Side-chain swaps in a minibinder against a bacterial aminotransferase-fold enzyme

The target is a bacterial pyridoxal phosphate-dependent enzyme of the aminotransferase class I/II fold, possibly represented here by a single domain.

Target sequence: ATLAAALRAIEVLKEEPQRAQNLQHNVEFFLNALHAEGVEAYSPTAIIPIIIGDEQSALQVADELLANGVLAPAIRYPTVAKGTARLRVALMATHTEAELSQTAKLIGAAIRKYKK

Starting minibinder, 93 residues: SSVAEKAKDFLKEILDNSDDEEYLLGEETVKRLENMAQKVLEEAEKKGSKELLRLAIRIVFLADLIAEGKISSELAKKQFSIIKKFAEDIINQ

Structure prediction before any mutation:
């Protein structure tokens, strides 16, 4: 009984750190995927801002992403300073590398289409 | 002075007053972060500077976390310090 209880406690501790490790891996993976698409981004957290700059361009990018099943809302003036409009991407530990890679490709393509 | 120097001086001012949590995490600090990010981003685009762009991105991420209420005072202080160091590295190149 005591040994079994100790083993269960160890398994629970492993699951909690594994979820945190998976989330951090997803952040690092997604940032690398964005950089591979020519998109500069940085965050040490699961909330990743992607600067577009132009307000109308950011709205167009967000609309295109939503049409492809990616929710990355555009945050713009007056919530943020003029000229700093950006997408806000929120990652989860349950996101797969395939989903993240596809999302990064869609973001890069949308930015190239609407930026300027 | 350069926009990196202005960013460093601004971040130092916030850190020097960071024991006041209402100031550190307040709406005015978010607004000032946003204004600084705007200036850094404008200069990054003008010069084609990826380092200044990355500085602006770091300022924006911190502004977003503070505005969303998703960062503690202690973690915010750490992030302000990290970003100030990043600005210093740009200056000292």
């Amino acid at each position: 009984a005591t040994l079994a209880a100790a083993l269960r406690a160890i398994e629970v501790l492993k699951e909690e750190p594994q979820r945190a490790q998976n989330l951090q891996h997803n952040v690092e993976f997604f940032l690398n995927a964005l950089h591979a698409e020519g998109v500069e981004a940085y965050s040490p957290t699961a909330i990743i801002p992607i600067i577009i700059g132009d307000e109308q361009s950011a709205l167009q990018v967000a609309d295109e992403l939503l049409a492809n099943g990616v929710l990355a809302p555009a945050i713009r003036y007056p919530t943020v300073a003029k000229g700093t409009a950006r997408l806000r991407v929120a990652l989860m530990a349950t996101h797969t590398e395939a989903e993240l890679s596809q999302t990064a490709k869609l973001i890069g393509a949308a930015i190239r289409k609407y930026k300027k | 002075s350069s926009v990196a120097e202005k960013a460093k001086d601004f971040l130092k001012e916030i850190l020097d007053n960071s024991d006041d949590e209402e100031y550190l995490l307040g709406e005015e600090t978010v607004k000032r972060l946003e204004n600084m990010a705007q200036k850094v981003l404008e200069e990054a685009e003008k010069k084609g500077s990826k380092e200044l762009l990355r500085l602006a991105i770091r300022i924006v991420f911190l502004a977003d976390l503070i505005a969303e209420g998703k960062i503690s005072s202690e973690l915010a202080k750490k992030q302000f310090s990290i970003i100030k160091k990043f600005a210093e590295d740009i200056i000292n190149q």

All structures and binding effects described here are predicted by computation, and none is an experimental measurement.

The first candidate makes three swaps in the starting binder, which serves as the initial reference: L41R, D64E and K70P. L41 rests against target I51 and T84, D64 forms a salt bridge with target R86, and K70, in a loop, grazes target I47. The candidate underperforms in silico by a wide margin. No reliable bound arrangement emerges, so the swaps cannot be judged separately. A charge on a nonpolar patch, a lengthened acid and a constrained loop are all possible causes.

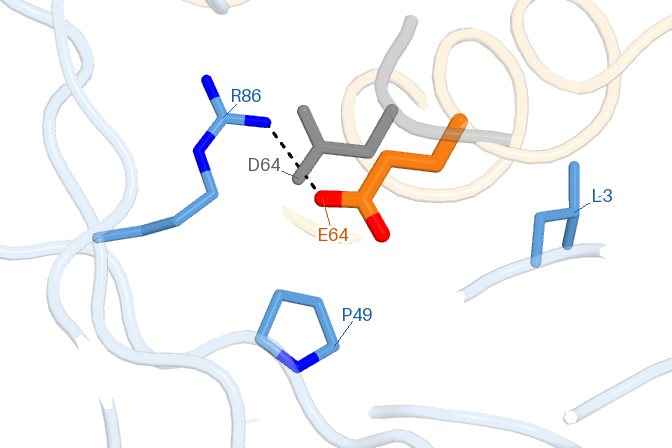
The D64E swap near target P49 and R86, with the old side chain in gray, the new one in orange and target residues in blue. The close-ups each come from a single predicted structure, whose polar contacts are dashed; the text counts only contacts that most of the models share.

The next swap is E34N, in binder helix 3. The glutamate touches target V80, hydrogen-bonds to the backbone of target A81 and pairs with target R86. This candidate strongly outperforms the reference in silico and replaces it. N34 keeps the V80 contact, gives up the A81 bond and meets R86 through a neutral hydrogen bond, while binder Q38 gains contact with target T84. The shorter amide may let the helix settle more comfortably against this target loop.

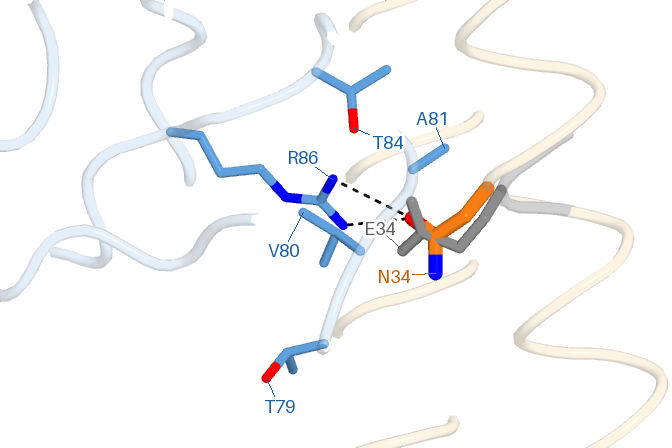
E34N beside target V80, A81, T84 and R86.

Q79E alters a helix 5 glutamine that only brushes target Y42 and P44. In silico, the result substantially underperforms the reference. The glutamate makes the same marginal contacts, so these do not explain the loss, although an added charge without a partner may be unfavorable in this setting.

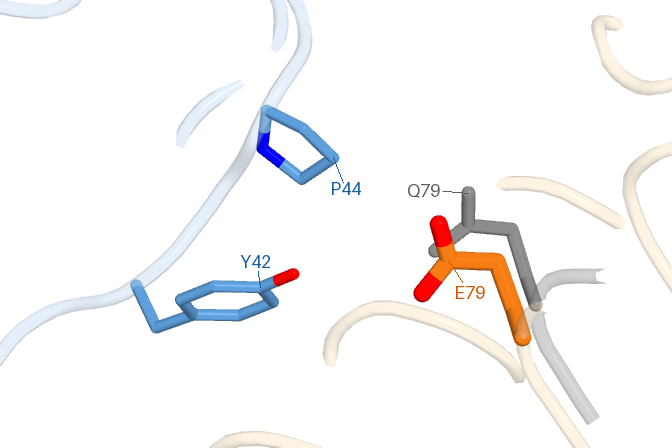
Q79E with target Y42 and P44.

Another candidate combines Q38L, R58K and D64R. In the reference, Q38 lies against target A81 and T84 and hydrogen-bonds to the backbone of target K82, R58 leans on target Y42, and D64 pairs with target R86. The combination underperforms heavily in silico, and its placement on the target is uncertain. The charge reversal at position 64 is a natural suspect because it would set an arginine beside target R86 and R88, but it is not tested alone.

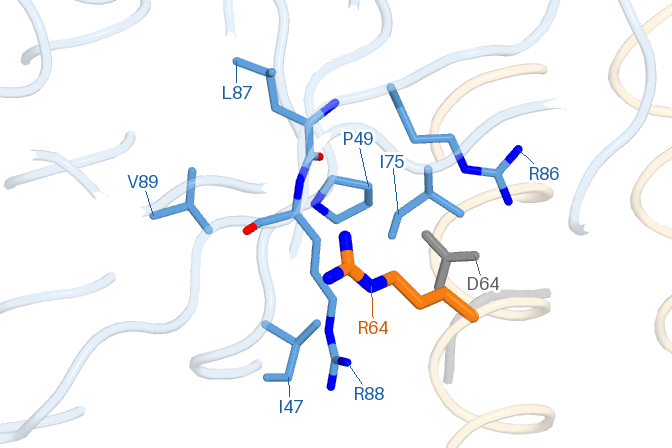
D64R near target P49, R86 and R88, with the candidate overlaid on the earlier design's pose.

R58V acts alone on the helix 4 arginine that leans on target Y42. This candidate also underperforms sharply in silico and yields no dependable complex. Valine is short, branches close to the backbone and has a low preference for helices, so it may both fall short of the tyrosine ring and weaken the helix.

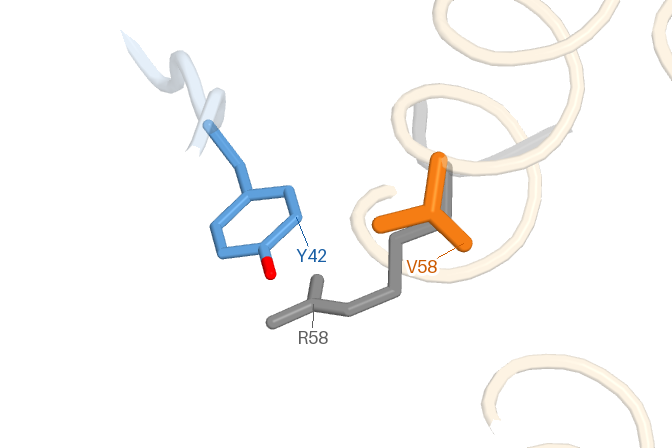
R58V next to target Y42.

A56I enlarges a helix 4 alanine that scarcely reaches target I51. The reference far outperforms this candidate in silico. With no trustworthy binding geometry to inspect, the cause is unclear. One possibility is that isoleucine crowds the binder's own helices and disturbs the surface they present.

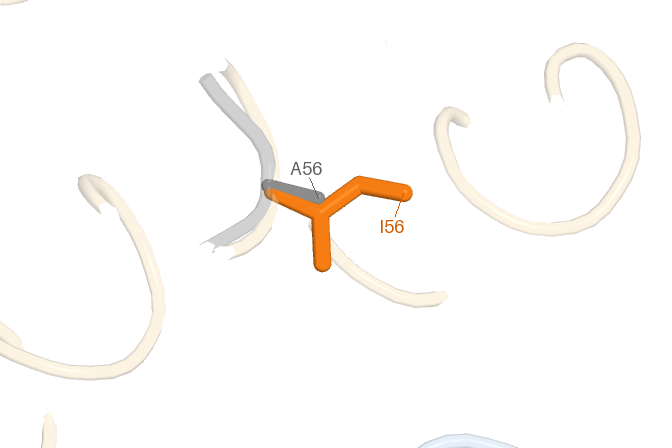
A56I, with no target residue near enough to be drawn.

R58M, F61W and E68L all fall along helix 4. R58 contacts target Y42, F61 covers the target loop from Y42 to T45, and E68 forms a salt bridge with target R88. Together the swaps outperform the reference in silico, and all three are carried forward. M58 stays on Y42. W61 hydrogen-bonds to target S43 and T45 and spreads across S43, P44, T45 and P49, while L68 lies against R88. Binder R54 trades its salt bridge with target E40 for contact with Y42, and binder L65 picks up target I47. Tryptophan plausibly suits this loop because it pairs a broad ring with a hydrogen-bond donor, though the gain belongs to the three swaps jointly.

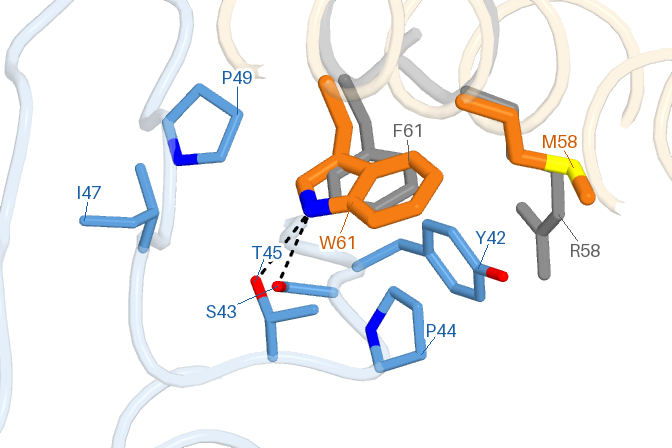
F61W and R58M against target Y42, S43, P44, T45, I47 and P49.

The following candidate carries N34T, R54L and W61Y. N34 contacts target V80 and R86, R54 rests on target Y42, and W61 makes the loop contacts just described. A large drop follows: the candidate underperforms in silico and has no well-defined position on the target. Threonine may be too short to reach R86, and tyrosine offers a smaller ring with its donor placed differently, but neither effect is separated from that of R54L.

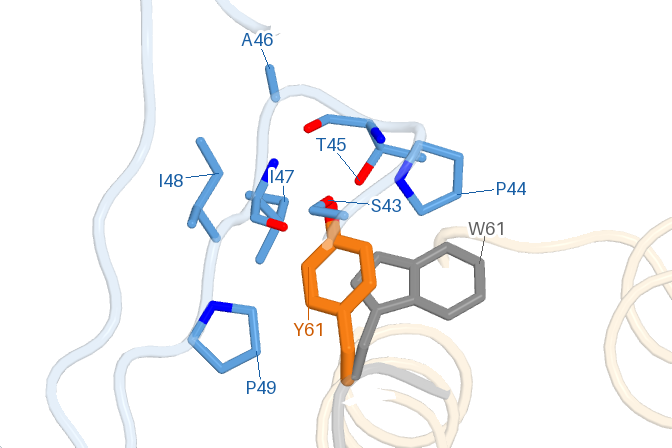
W61Y near target S43, P44, T45 and P49, with the candidate superposed on the earlier design's pose.

L53R and L65V are next combined with Q79E. L53 sits against target E40, L65 touches target I47, and Q79 lies at the fringe of target Y42 and P44. This set outperforms the reference in silico and takes its place. R53 forms a salt bridge with E40, V65 maintains the I47 contact, and E79 hydrogen-bonds to Y42 while resting on P44. Binder W61 adds contact with Y42 and a hydrogen bond to the I47 backbone, binder L68 reaches I47, and binder L41 loses target I51. Restoring a positive partner for E40 is a plausible benefit. Q79E was costly alone in an earlier reference, so either its effect depends on its neighbors or the accompanying swaps outweigh it.

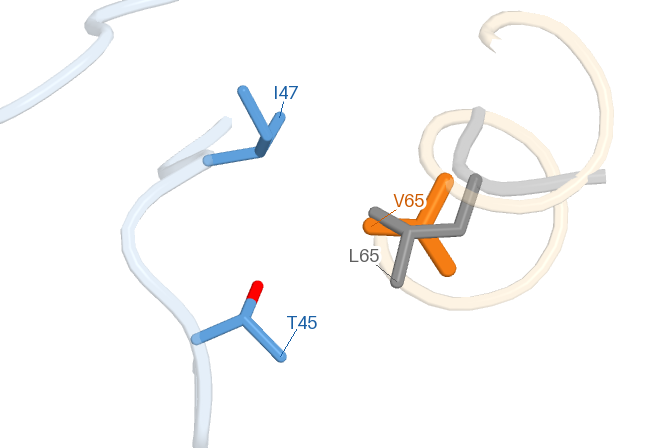
L65V beside target T45 and I47.

V65A, L68K and L75I change three further binder residues. V65 and L68 both contact target I47, L68 also lies along target R88, and L75 just reaches target T45. In silico the candidate underperforms the reference. Neither A65 nor I75 keeps a stable contact with the target, and K68 leaves I47 while holding a positive charge near R88. Lost nonpolar cover on I47 and charge repulsion probably both contribute.

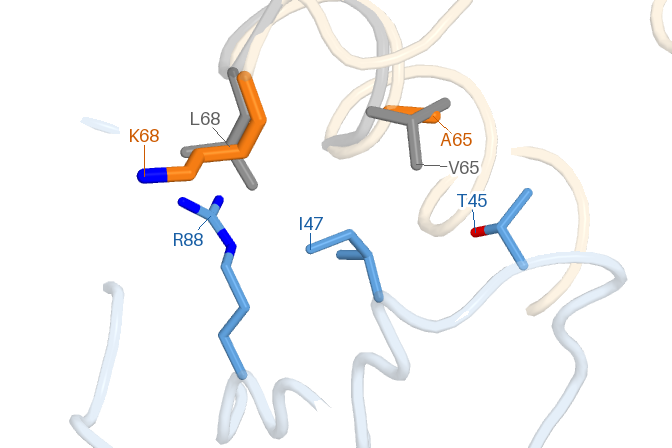
L68K and V65A with target T45, I47 and R88.

R54G, M58I and E79Y replace three binder residues around target Y42. R54 and M58 rest on the tyrosine, and E79 hydrogen-bonds to it and touches target P44. The reference outperforms this candidate in silico. G54 only grazes target L3, I58 makes faint contact with Y42 and P44, and Y79 retains P44 without the hydrogen bond. Binder F86 gains target L3, but binder Q38, I57 and W61 lose target T84, A41 and Y42, respectively. The pattern suggests a shift in position once the tyrosine loses its surrounding side chains.

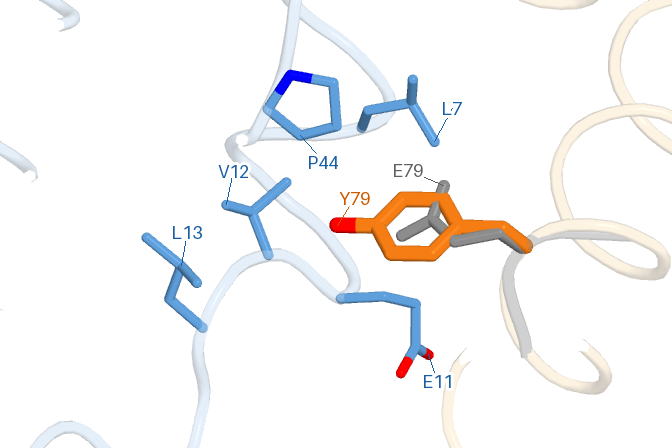
E79Y near target L7, E11 and P44, with the earlier binder overlaid on the new pose.

A further candidate contains Q38I, L68D and I82V. Q38 contacts target A81, T84 and the K82 backbone, L68 spans target I47 and R88, and binder I82 is at the limit of contact with target Y42. It underperforms markedly in silico. I38 touches G83 and T84 but neither A81 nor K82, D68 touches only I47, V82 has no persistent contact, and binder E79 loses its bond to Y42. Aspartate may be too short to pair with R88, leaving a charge against a nonpolar residue, although the other swaps could matter as much.

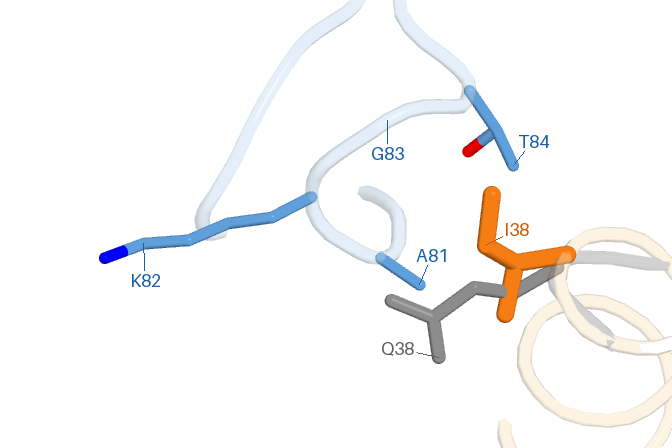
Q38I against target A81, K82, G83 and T84.

M58K exchanges only the methionine resting on target Y42. The candidate performs on a par with the reference in silico and is not carried forward. K58 still lies on the ring, although binder R54 loses Y42 and binder E79 loses target P44. Considered alongside R58V, this suggests that a long, flexible side chain matters more here than its charge.

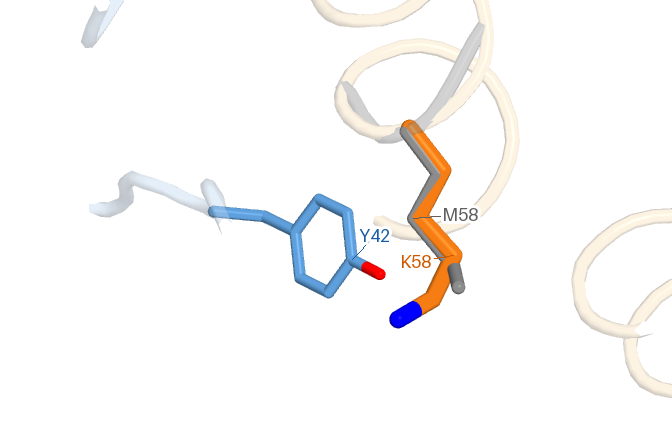
M58K next to target Y42.

A56E, V60I and W61F are introduced together in helix 4. A56 lightly touches target I51, V60 sits among target P49, I51 and R86, and W61 covers Y42 through T45 and P49, with hydrogen bonds to S43, T45 and the I47 backbone. The candidate severely underperforms in silico. E56 now presses on I51 and I60 keeps the valine's partners, but F61 lacks the hydrogen bonds and the P49 contact. Binder Q38 also loses target T84, and binder R53 loses its salt bridge with target E40. Removing the tryptophan's donor and placing an acid against I51 are both likely costs.

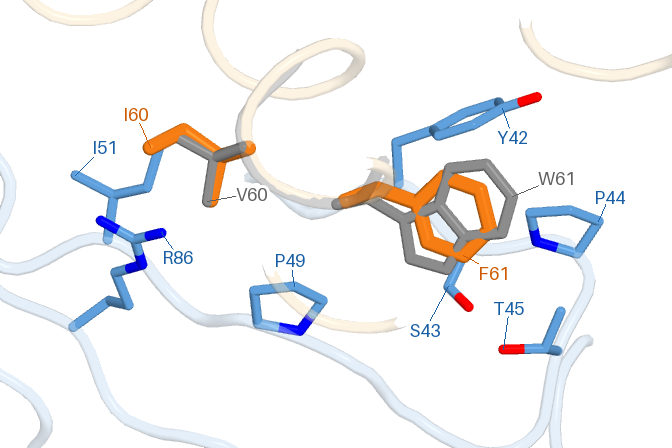
W61F and V60I with target Y42, S43, P44, T45, P49, I51 and R86.

Q38R replaces the glutamine that contacts target A81 and T84 and bonds to the backbone of target K82. In silico it neither outperforms nor underperforms to any notable degree, and the reference keeps Q38. R38 preserves the A81 and T84 contacts without the hydrogen bond, while binder E79 loses target P44. The bond to K82 therefore appears dispensable when a long side chain still covers this loop.

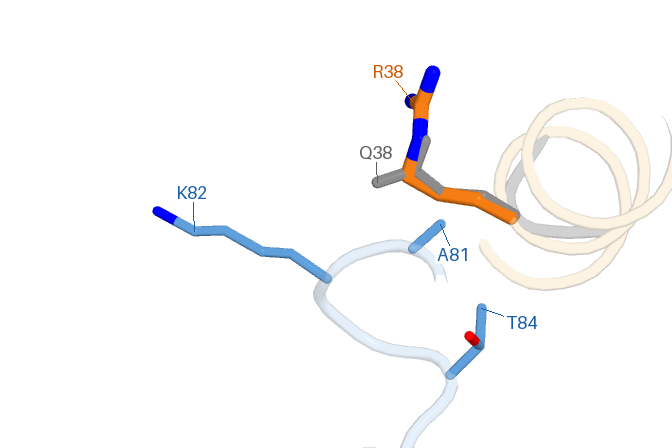
Q38R beside target A81, K82 and T84.

Another combination comprises M58L, V60Q and E79K. M58 lies on target Y42, V60 nestles among target P49, I51 and R86, and E79 contacts target Y42 and P44. This candidate greatly underperforms in silico, with no credible docked structure. Glutamine would bring a longer, polar group into a largely nonpolar site, and lysine cannot accept a hydrogen bond from Y42, but individual responsibility remains unresolved.

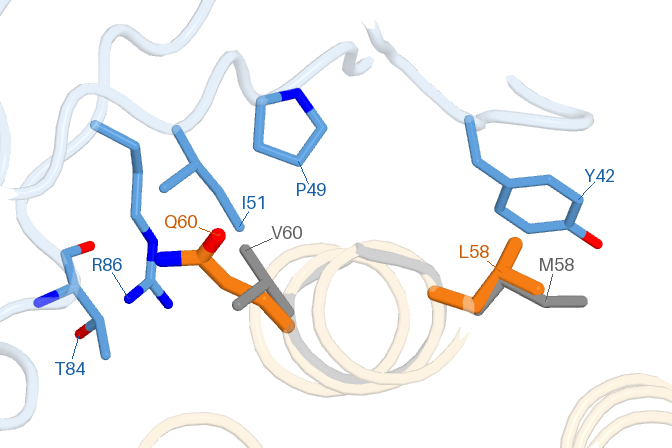
V60Q and M58L near target Y42, P49, I51 and R86, with the candidate overlaid on the earlier design's pose.

L41E, R53N and I82V alter a binder leucine resting on target T84, the arginine paired with target E40, and an isoleucine that skims target Y42. The reference outperforms the candidate in silico by a large margin. E41 makes only glancing contact with target I51, G83 and T84, N53 hardly reaches E40, and V82 remains marginal to Y42. Losing a nonpolar contact and a salt bridge at once probably accounts for much of the decline.

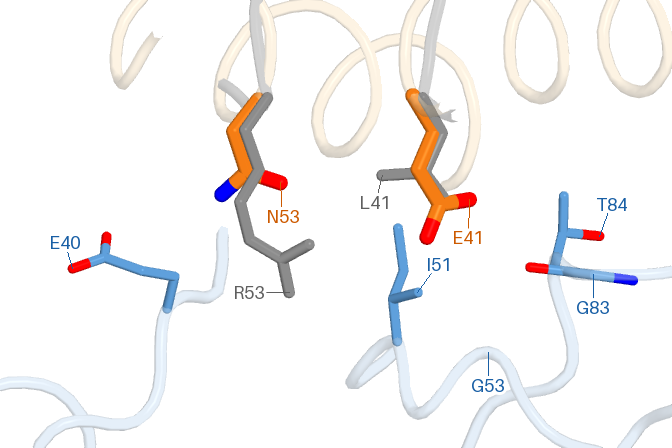
L41E and R53N with target E40, I51, G83 and T84.

The best design overall carries E34N, L53R, R58M, F61W, L65V, E68L and Q79E. It far outperforms the starting binder in silico, and its interface is predicted with confidence.

Final sequence: SSVAEKAKDFLKEILDNSDDEEYLLGEETVKRLNNMAQKVLEEAEKKGSKELRRLAIMIVWLADVIALGKISSELAKKEFSIIKKFAEDIINQ

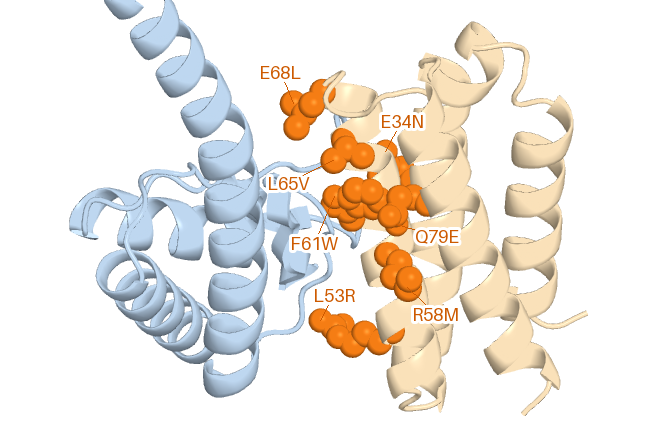
The final complex, with the target in pale blue, the binder in pale orange and side chains that differ from the start as orange spheres.

The predictions favor a binder that lays helix 4 across the target segment from E40 to I51. At its center, binder W61 supplies both a broad ring and hydrogen bonding to the loop around target S43 and T45. Nonpolar I57 and V60 cover target I51 and its neighbors, while V65 and L68, joined by K70, contact target I47. Target Y42 is best surrounded by long side chains, with arginine at binder position 54 and methionine or lysine at 58. E79 adds a hydrogen bond to that tyrosine, though only in the later designs.

Around this center, the favored charges complement the target: binder R53 faces E40, and binder D64 pairs with both R86 and R88 in the final model. On helix 3, the predictions prefer asparagine to glutamate at position 34, accept glutamine or arginine at 38, and retain leucine at 41. Single swaps argue against valine at 58 and isoleucine at 56. With less certainty, because the evidence comes from combined swaps, the predictions also disfavor a smaller ring at 61, a polar residue at 60, a charged residue at 41, and positive charge at 64 or 68 near the target's arginines.